# Antibody Fv substitutions at the helical surface of an Hpt domain

## The target and its site

The target is a histidine phosphotransfer (Hpt) domain protein from Oceanospirillales, and its sequence may represent one domain of a longer protein. The binder is an antibody Fv.

Target: MLNLESLHEMVGNDPDMVKELLGQFIETTQDDMRNLQDAIAAGNTRDVAGLAHRIKGSCFVVGASQLAEFADLLERDGREDNASRFDDLSSKIAAEFQQVLNAIDKLR

Starting binder: VH: EVQLVQSGAEVKKPGASVKVSCKASGYTFTDQLMYWVRQAPGQGLEWIGEIDPEDGNTNFNEKFKSRATLTVDTSTSTAYLELSSLRSEDTAVYYCARGWSLAYWGQGTLVTVSS VL: DIQMTQSPSSLSASVGDRVTITCKASQNIFIYLAWFQQKPGKAPKGLIYSASYQYSGVPSRFSGSGSGTDFTLTISSLQPEDFATYYCQQLDSSPITFGQGTKVEIK

Folding the sequences together gives this model.
Amino acid sequence: MLNLESLHEMVGNDPDMVKELLGQFIETTQDDMRNLQDAIAAGNTRDVAGLAHRIKGSCFVVGASQLAEFADLLERDGREDNASRFDDLSSKIAAEFQQVLNAIDKLR
Amino acid sequence: EVQLVQSGAEVKKPGASVKVSCKASGYTFTDQLMYWVRQAPGQGLEWIGEIDPEDGNTNFNEKFKSRATLTVDTSTSTAYLELSSLRSEDTAVYYCARGWSLAYWGQGTLVTVSS
Amino acid sequence: DIQMTQSPSSLSASVGDRVTITCKASQNIFIYLAWFQQKPGKAPKGLIYSASYQYSGVPSRFSGSGSGTDFTLTISSLQPEDFATYYCQQLDSSPITFGQGTKVEIK
């Protein structure tokens, strides 16, 4: 689910600024998700936590709250050196990111 | 596996209407927009419009707005394009395409308009 | 309406060549650009979305770059199966518009 209320509070209703911030969100989150897969494959739980933290922060900017929840859980697990849910949570992150992309598509 | 399967080729006379179907499978039909694009012989791609299968909302290229109708049947996961008042310049391959990125396209439906 | 202008309209290249196709938008479209491949008699196939991200299953030799108004599709080492017409498409605003296409011929 995508809620632009937070974004509008930051930049108002300027459609060019909204498009720019959503574009930056897409770019950074796709990059972080790619790096997240590498970190999971490498067993690097500290990097997993850091990347999940970055994804969570980006989600708050655009109001992607469900994605932020999955990223928060992955961050906590990474900080606790607990890889047992990495595959499950990363799959949920990927699926929810796709839903956010679908919502962005509908806005244009 | 995502698939978009379109109805077969049509031959129509000027002034008639055509209805092209696009049956989707391999994903949740209501999650993504469905786009319609056409390509006249030897020409480039032209966007006709789009429909949100969740609520039926449509958006059209102004060129087609008065003659094109987009509908969906969510019970069969099928999208429809109807184009009325056909002219010879409407001869083209008509495509449905799925998604925010247009990654998946139907195989195309040739519509030939001739007298 | 946002005009999308591709260059070149056609090109001939040899297997192994690096091929560059450009797409220029008449106004800022941010990163909302996609690239497609279309072979004769076939439906278009997505290559790149959001200016620079490959669809799943697209060979790594295809890459995209750019933002704003100037975008590039690069094929790093052309293969015989890459004979096709390539289109860019803006997804920023309605009406959705396409470049005129670039035909790539293998020598």
């Amino acid at each position: 689910m995508l809620n632009l209320e937070s974004l509008h509070e930051m930049v108002g209703n300027d459609p060019d600024m909204v498009k720019e911030l959503l574009g930056q969100f897409i770019e950074t989150t796709q990059d972080d998700m790619r790096n997240l897969q590498d970190a999971i494959a490498a067993g690097n739980t500290r990097d997993v936590a850091g990347l999940a933290h970055r994804i969570k922060g980006s989600c708050f900017v655009v109001g992607a709250s469900q994605l932020a929840e999955f990223a928060d859980l992955l961050e906590r697990d990474g900080r606790e050196d607990n890889a047992s849910r990495f595959d499950d949570l990363s799959s949920k992150i990927a699926a929810e990111f796709q839903q956010v992309l679908n919502a962005i598509d509908k806005l244009r | 596996e995502v698939q978009l399967v379109q109805s077969g080729a049509e031959v129509k006379k000027p002034g008639a209407s055509v209805k092209v179907s696009c049956k989707a499978s391999g994903y949740t039909f209501t999650d993504q927009l469905m786009y319609w694009v056409r390509q006249a012989p030897g020409q480039g791609l032209e966007w006709i419009g789009e429909i949100d299968p969740e609520d039926g909302n449509t958006n059209f290229n102004e060129k087609f707005k008065s003659r094109a109708t987009l509908t969906v049947d969510t019970s069969t996961s099928t999208a429809y394009l109807e184009l009325s008042s056909l002219r010879s310049e409407d001869t083209a391959v008509y495509y449905c395409a799925r998604g925010w990125s247009l990654a998946y396209w139907g195989q195309g439906t040739l519509v030939t308009v001739s007298s | 309406d946002i005009q999308m202008t591709q260059s070149p309209s056609s090109l001939s290249a040899s297997v192994g060549d690096r091929v560059t196709i450009t797409c220029k938008a008449s106004q800022n479209i941010f990163i909302y650009l996609a690239w497609f491949q279309q072979k004769p008699g076939k439906a278009p196939k997505g290559l790149i979305y959001s200016a620079s991200y490959q669809y799943s299953g697209v060979p790594s030799r295809f890459s995209g770059s750019g933002s704003g108004t100037d975008f590039t599709l690069t094929i790093s080492s052309l293969q015989p199966e890459d004979f096709a017409t390539y289109y860019c498409q803006q997804l920023d605003s309605s009406p959705i518009t396409f470049g005129q296409g670039t035909k790539v011929e293998i020598k």

The site spans two helical stretches, D16 to R34 and Q98 to K106, plus the terminal R108. The light chain covers the first stretch, the heavy chain covers the second, and both reach R108. Binder residues carry the prefix H: or L:, target residues carry none, and numbering is sequential along each chain. All structures and binding outcomes here are computed, not measured. Each variant is built on the running best and compared with it.

## Contacts from CDR-H1, CDR-L3 and CDR-L2

The pair H:Q32S and L:L91H is worth a look, because it greatly improves predicted binding. Serine packs against N102, as glutamine did. The histidine only grazes D105 and R108, whereas leucine packed against R108 and made a backbone hydrogen bond to it. Elsewhere, H:D31 gains packing on Q99 and L:S94 a hydrogen bond to R108, while H:W100 loses its backbone bond to D105. The smaller serine may let the loops settle, but neither substitution can be credited alone. This variant becomes the running best.

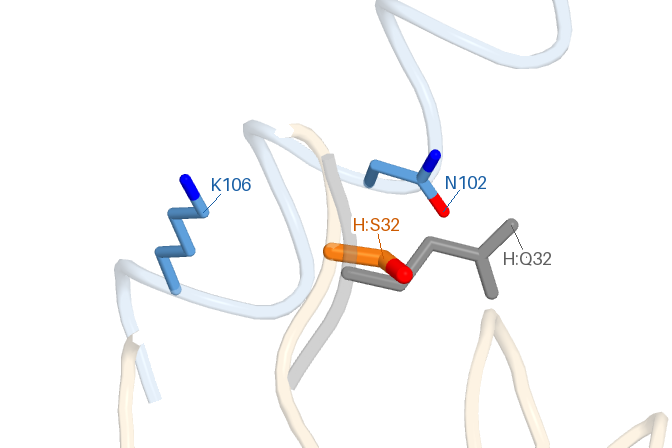
H:Q32S beside N102 and K106, with the old side chain in gray, the new one in orange and target residues in blue. Only one of the repeated predictions is pictured each time, with dashes for its possible hydrogen bonds; the description keeps to bonds found in a majority of the models.

Together, H:E54Q, L:S50T and L:Y53H make predicted binding much weaker. Neutral glutamine loses the salt bridge to K106. Threonine keeps the hydrogen bond to Q30 and adds packing on I26. L:Y53 lay across E27, Q30, D31 and R34, hydrogen bonding to D31 and the E27 backbone, but the smaller histidine retains only Q30. The lost charge and lost coverage may both contribute.

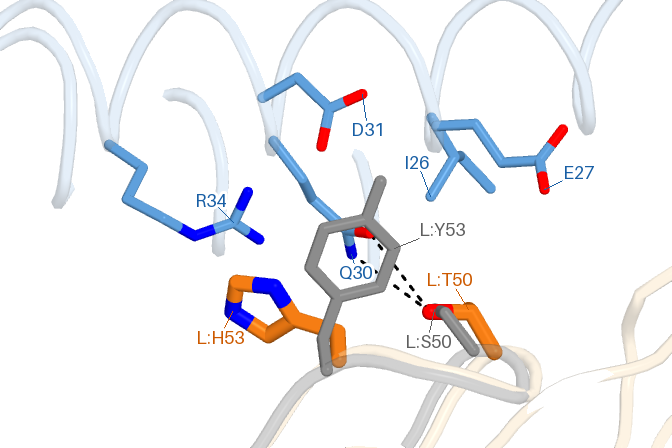
L:Y53H and L:S50T near I26, E27, Q30, D31 and R34.

It would seem that L:Y32F leaves predicted affinity about where it was. Removing the hydroxyl eliminates hydrogen bonds to the backbone of K19 and G23, but the ring still packs against K19, and L:I31 gains contact with I26. The ring appears to matter more than its hydroxyl. The running best keeps tyrosine.

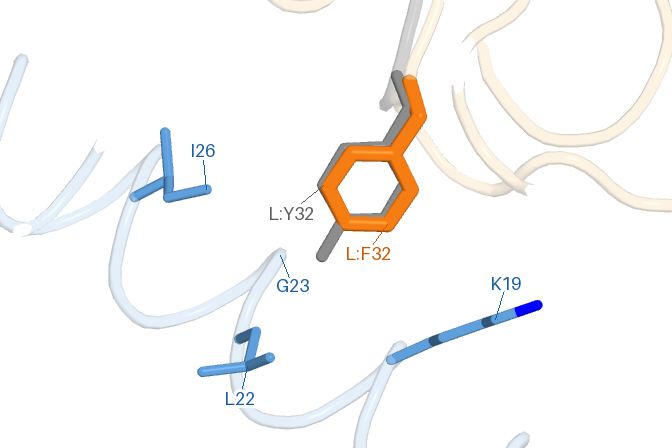
L:Y32F beside K19, L22, G23 and I26.

## The heavy chain around D105

H:Y35I deserves attention because it severely impairs predicted binding. Tyrosine hydrogen bonds to D105, which the shorter, nonpolar isoleucine cannot do. The variant has no reliable docked structure, so this explanation is an inference.

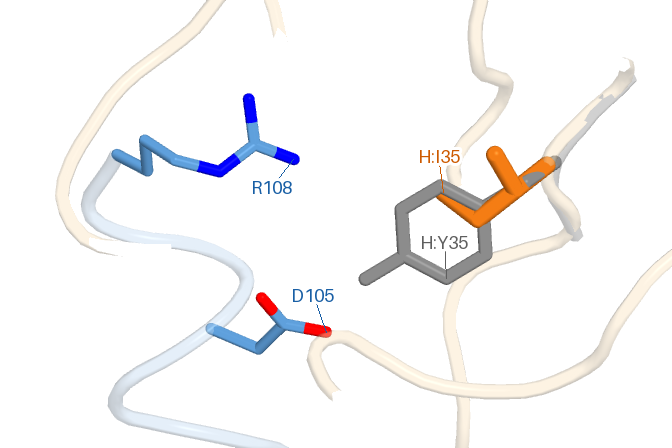
H:Y35I laid onto the earlier design's pose, near D105 and R108.

H:G99P makes modelled binding far weaker. The CDR-H3 glycine only brushes N102 and D105, yet with proline the Fv cannot be placed with confidence. This position may need glycine's small size or backbone freedom.

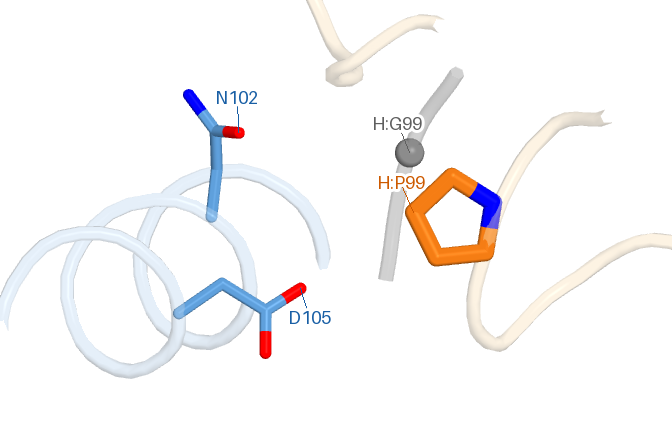
H:G99P next to N102 and D105.

## The light chain along the D16–R34 stretch

It would seem that L:Y32V, L:Y53R and L:I96Y together leave predicted affinity much lower. They remove the rings lying against K19 and the E27–R34 patch, and put a bulkier residue where isoleucine packed against R108. No dependable pose emerges, and the individual effects cannot be separated.

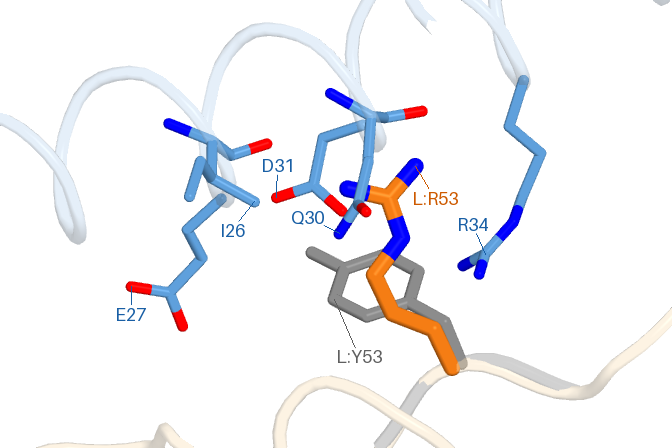
L:Y53R laid onto the earlier design's pose, near I26, E27, Q30, D31 and R34.

L:Y53W is worth a look, because it hardly moves predicted binding. Tryptophan loses the E27 contacts and the hydrogen bond to D31 but still covers Q30, D31 and R34, while H:W100 gains a backbone bond to N102. A broad aromatic face may be the main requirement here. Tyrosine is retained.

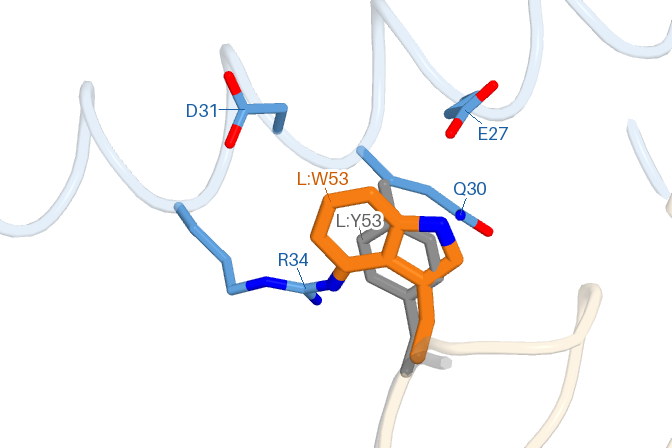
L:Y53W against E27, Q30, D31 and R34.

Combining H:S32H, L:F30Y and L:H91R makes computed binding much weaker, with no trustworthy pose. Previously, serine packed against N102, phenylalanine covered D16, K19 and E20, and histidine lay at the edge of D105 and R108. Crowding near N102 or repulsion between the new arginine and R108 could be responsible.

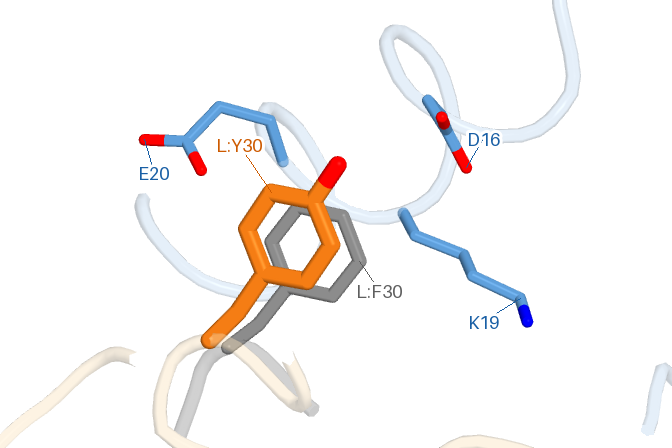
L:F30Y laid onto the earlier design's pose, near D16, K19 and E20.

H:D31N, L:Y53H and L:S93G together appear to leave predicted affinity lower. Asparagine preserves the hydrogen bond and packing with Q99. Histidine bonds to Q30 and D31 but, as before, does not reach E27 or R34. Glycine gives up serine's hydrogen bond to K19, and neighbouring L:S94 loses its bond to R108. The light-chain losses are the likelier cause.

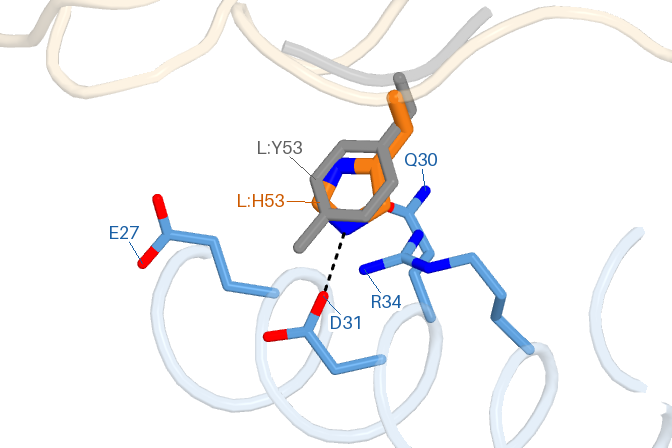
L:Y53H beside E27, Q30, D31 and R34.

## Around K19 and K106

L:D92S merits a look because it improves predicted binding. Aspartate packed against K19 and formed a salt bridge with it, whereas serine makes a backbone hydrogen bond. H:T30 also loses a backbone bond to K106. These contacts do not explain the gain, although an exposed salt bridge may barely repay the cost of desolvating its charges. The substitution joins the running best.

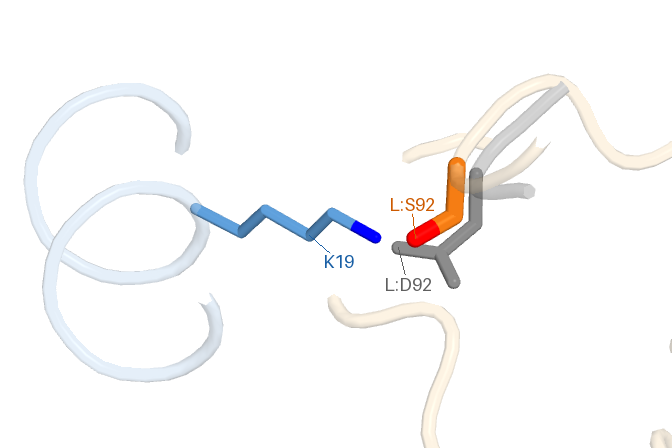
L:D92S beside K19.

H:E54I makes predicted binding far weaker and leaves the docking uncertain. The glutamate has no persistent contact in the current running best, though it paired with K106 earlier. A branched hydrophobic residue may disturb CDR-H2, or the negative charge may help even without a fixed partner.

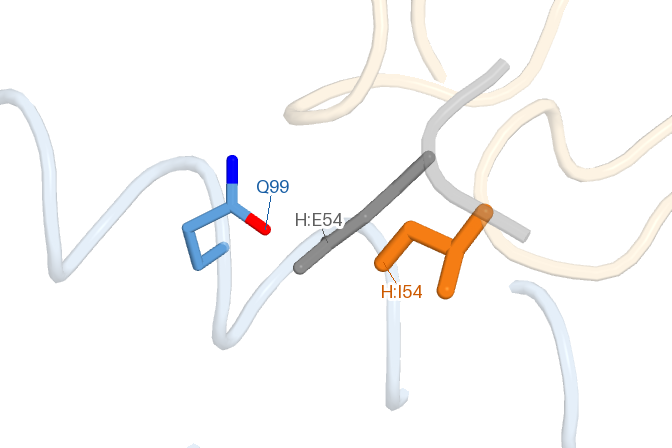
H:E54I laid onto the earlier design's pose, with Q99 drawn.

## CDR-H3 and neighbouring loops

It would seem that H:W100Y with L:F30Y leaves predicted affinity essentially unchanged. H:Y100 keeps tryptophan's packing on L101 and D105 but not on I26 and I104. L:Y30 still covers K19 and E20, and trades packing on D16 for a hydrogen bond to its backbone. Tyrosine seems tolerable at both positions, but the pair is not carried forward.

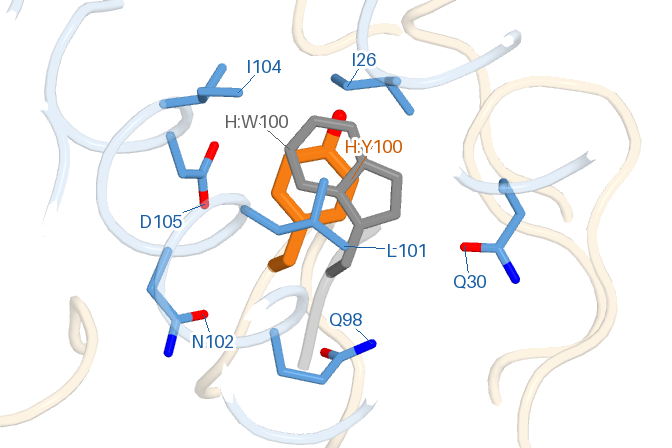
H:W100Y among I26, Q30, Q98, L101, N102, I104 and D105.

The combination of H:R98Y, H:W100Y and L:F30W is worth a look, because it improves predicted binding. H:Y98 just reaches N102, where arginine had no stable contact. H:Y100 again packs against L101 and D105, now adding a backbone bond to N102, and L:W30 covers the same residues as phenylalanine. H:S101 and L:H91 gain backbone bonds to D105 and R108, respectively, while H:L33 loses contact with D105 and L:S50 its bond to Q30. The added backbone bonds suggest better seating, though no substitution is isolated. All three enter the running best.

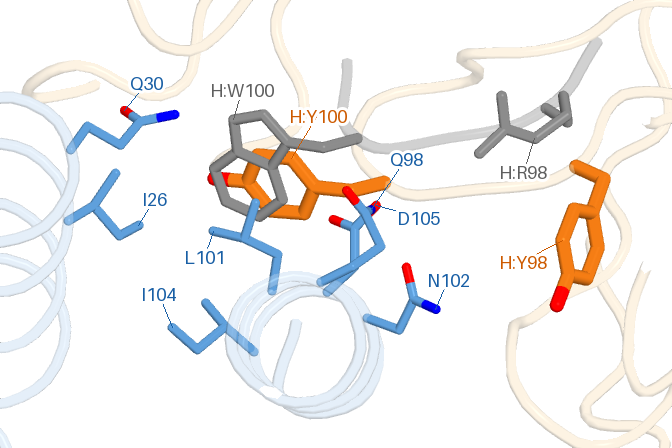
H:W100Y and H:R98Y near I26, L101, N102, I104 and D105.

H:L33I makes modelled binding weaker. Both isomers pack against K106, but the new backbone bonds from H:S101 and L:H91 disappear, as does L:Y53 packing on R34. Branching closer to the backbone may shift the Fv on the target.

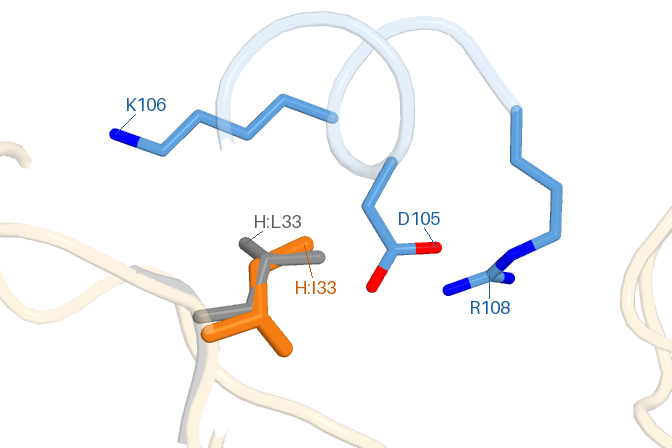
H:L33I beside D105, K106 and R108.

H:Y100R with L:Y53N appears to leave predicted affinity far lower. The Fv adopts a different pose, with arginine against E80 and D81 instead of the L101–D105 patch and asparagine making no lasting contact. Losing an aromatic residue on each helical stretch probably undermines the original placement.

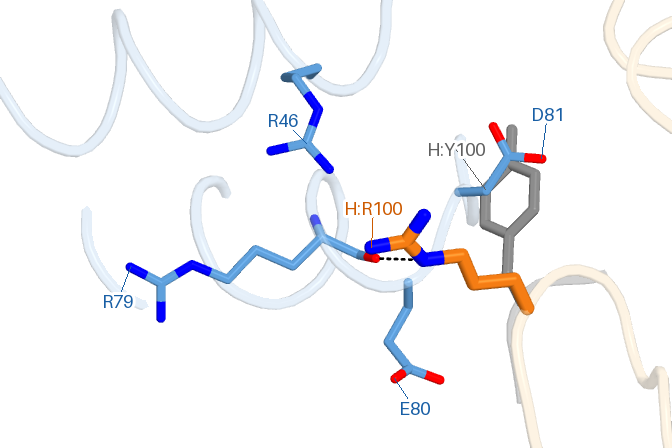
H:Y100R near R46, R79, E80 and D81, with the old binder laid onto the new pose.

## R108 and the two helical faces

L:I96Y deserves a look because it impairs predicted binding. Isoleucine packs against R108, while tyrosine scarcely reaches it. H:L33 regains contact with D105, but the bonds from L:S94 to R108 and H:S101 to D105 are lost. The ring may be too bulky for this space.

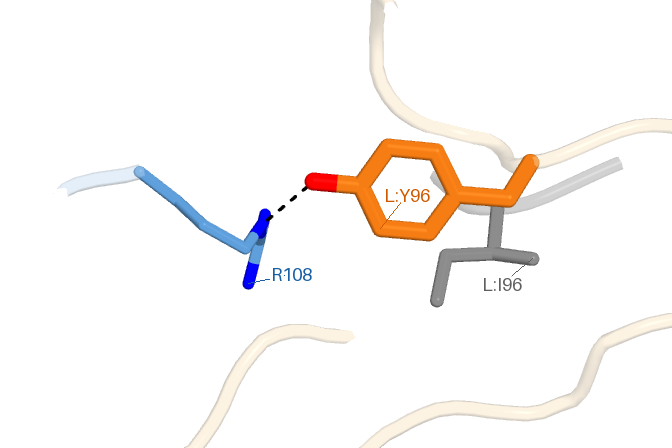
L:I96Y beside R108.

L:Y32Q with L:Y53N makes computed binding much weaker. Glutamine loses the contacts with K19 and G23 and only skims I104, while asparagine keeps just the packing on Q30. L:S50 regains its bond to Q30, but other contacts with G23, Q99 and D105 disappear. Amides apparently cannot replace both rings.

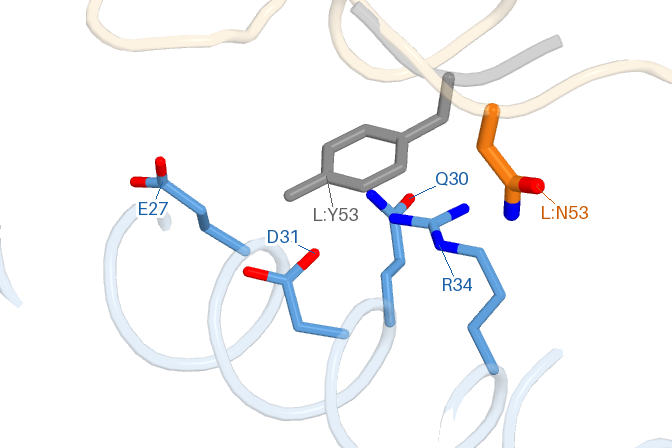
L:Y53N near E27, Q30, D31 and R34.

It would seem that H:D31E, H:G99R and H:Y100N together leave predicted affinity much lower. Glutamate keeps the hydrogen bond to Q99 but loses the packing there and the backbone bond to N102. Arginine reaches Q98, while asparagine only grazes the surface that tyrosine covered. L:Y49 gains packing on L101, but L:H91 loses a hydrogen bond to D105 and L:Y53 its packing on E27. Losing both the glycine and the ring probably unsettles CDR-H3.

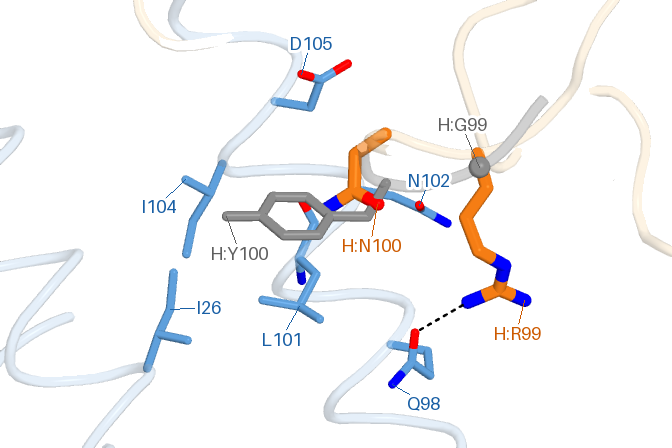
H:Y100N and H:G99R near I26, Q98, L101, N102, I104 and D105.

## The interface as a whole

The best design carries H:Q32S, H:R98Y, H:W100Y, L:F30W, L:L91H and L:D92S. It is predicted to bind far better than the starting Fv, and its modelled interface is confident.

Final binder: VH: EVQLVQSGAEVKKPGASVKVSCKASGYTFTDSLMYWVRQAPGQGLEWIGEIDPEDGNTNFNEKFKSRATLTVDTSTSTAYLELSSLRSEDTAVYYCAYGYSLAYWGQGTLVTVSS VL: DIQMTQSPSSLSASVGDRVTITCKASQNIWIYLAWFQQKPGKAPKGLIYSASYQYSGVPSRFSGSGSGTDFTLTISSLQPEDFATYYCQQHSSSPITFGQGTKVEIK

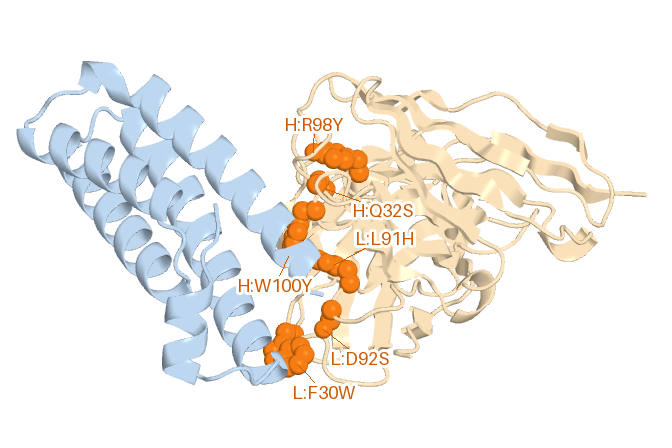
The final complex, with the target in pale blue, the binder in pale orange and side chains that differ from the start as orange spheres.

The predictions favor aromatic coverage of both helical stretches: L:W30 over D16, K19 and E20, tyrosine or phenylalanine at L:32 against K19, tyrosine or tryptophan at L:53 across Q30 to R34, and tyrosine or tryptophan at H:100 against L101 and D105. At the C-terminal end, they favor hydrogen bonds from H:Y35 and L:H91 to D105, acidic H:D52 and H:E54 facing K106, and H:E50, L:S94 and L:I96 around R108. Near K19, they prefer serine to aspartate at L:92.

The single substitutions to avoid are isoleucine at H:33, H:35 or H:54, proline at H:99 and tyrosine at L:96. Replacing the rings at L:32, L:53 or H:100 with smaller or charged side chains is also disfavored, although that evidence comes only from combined substitutions.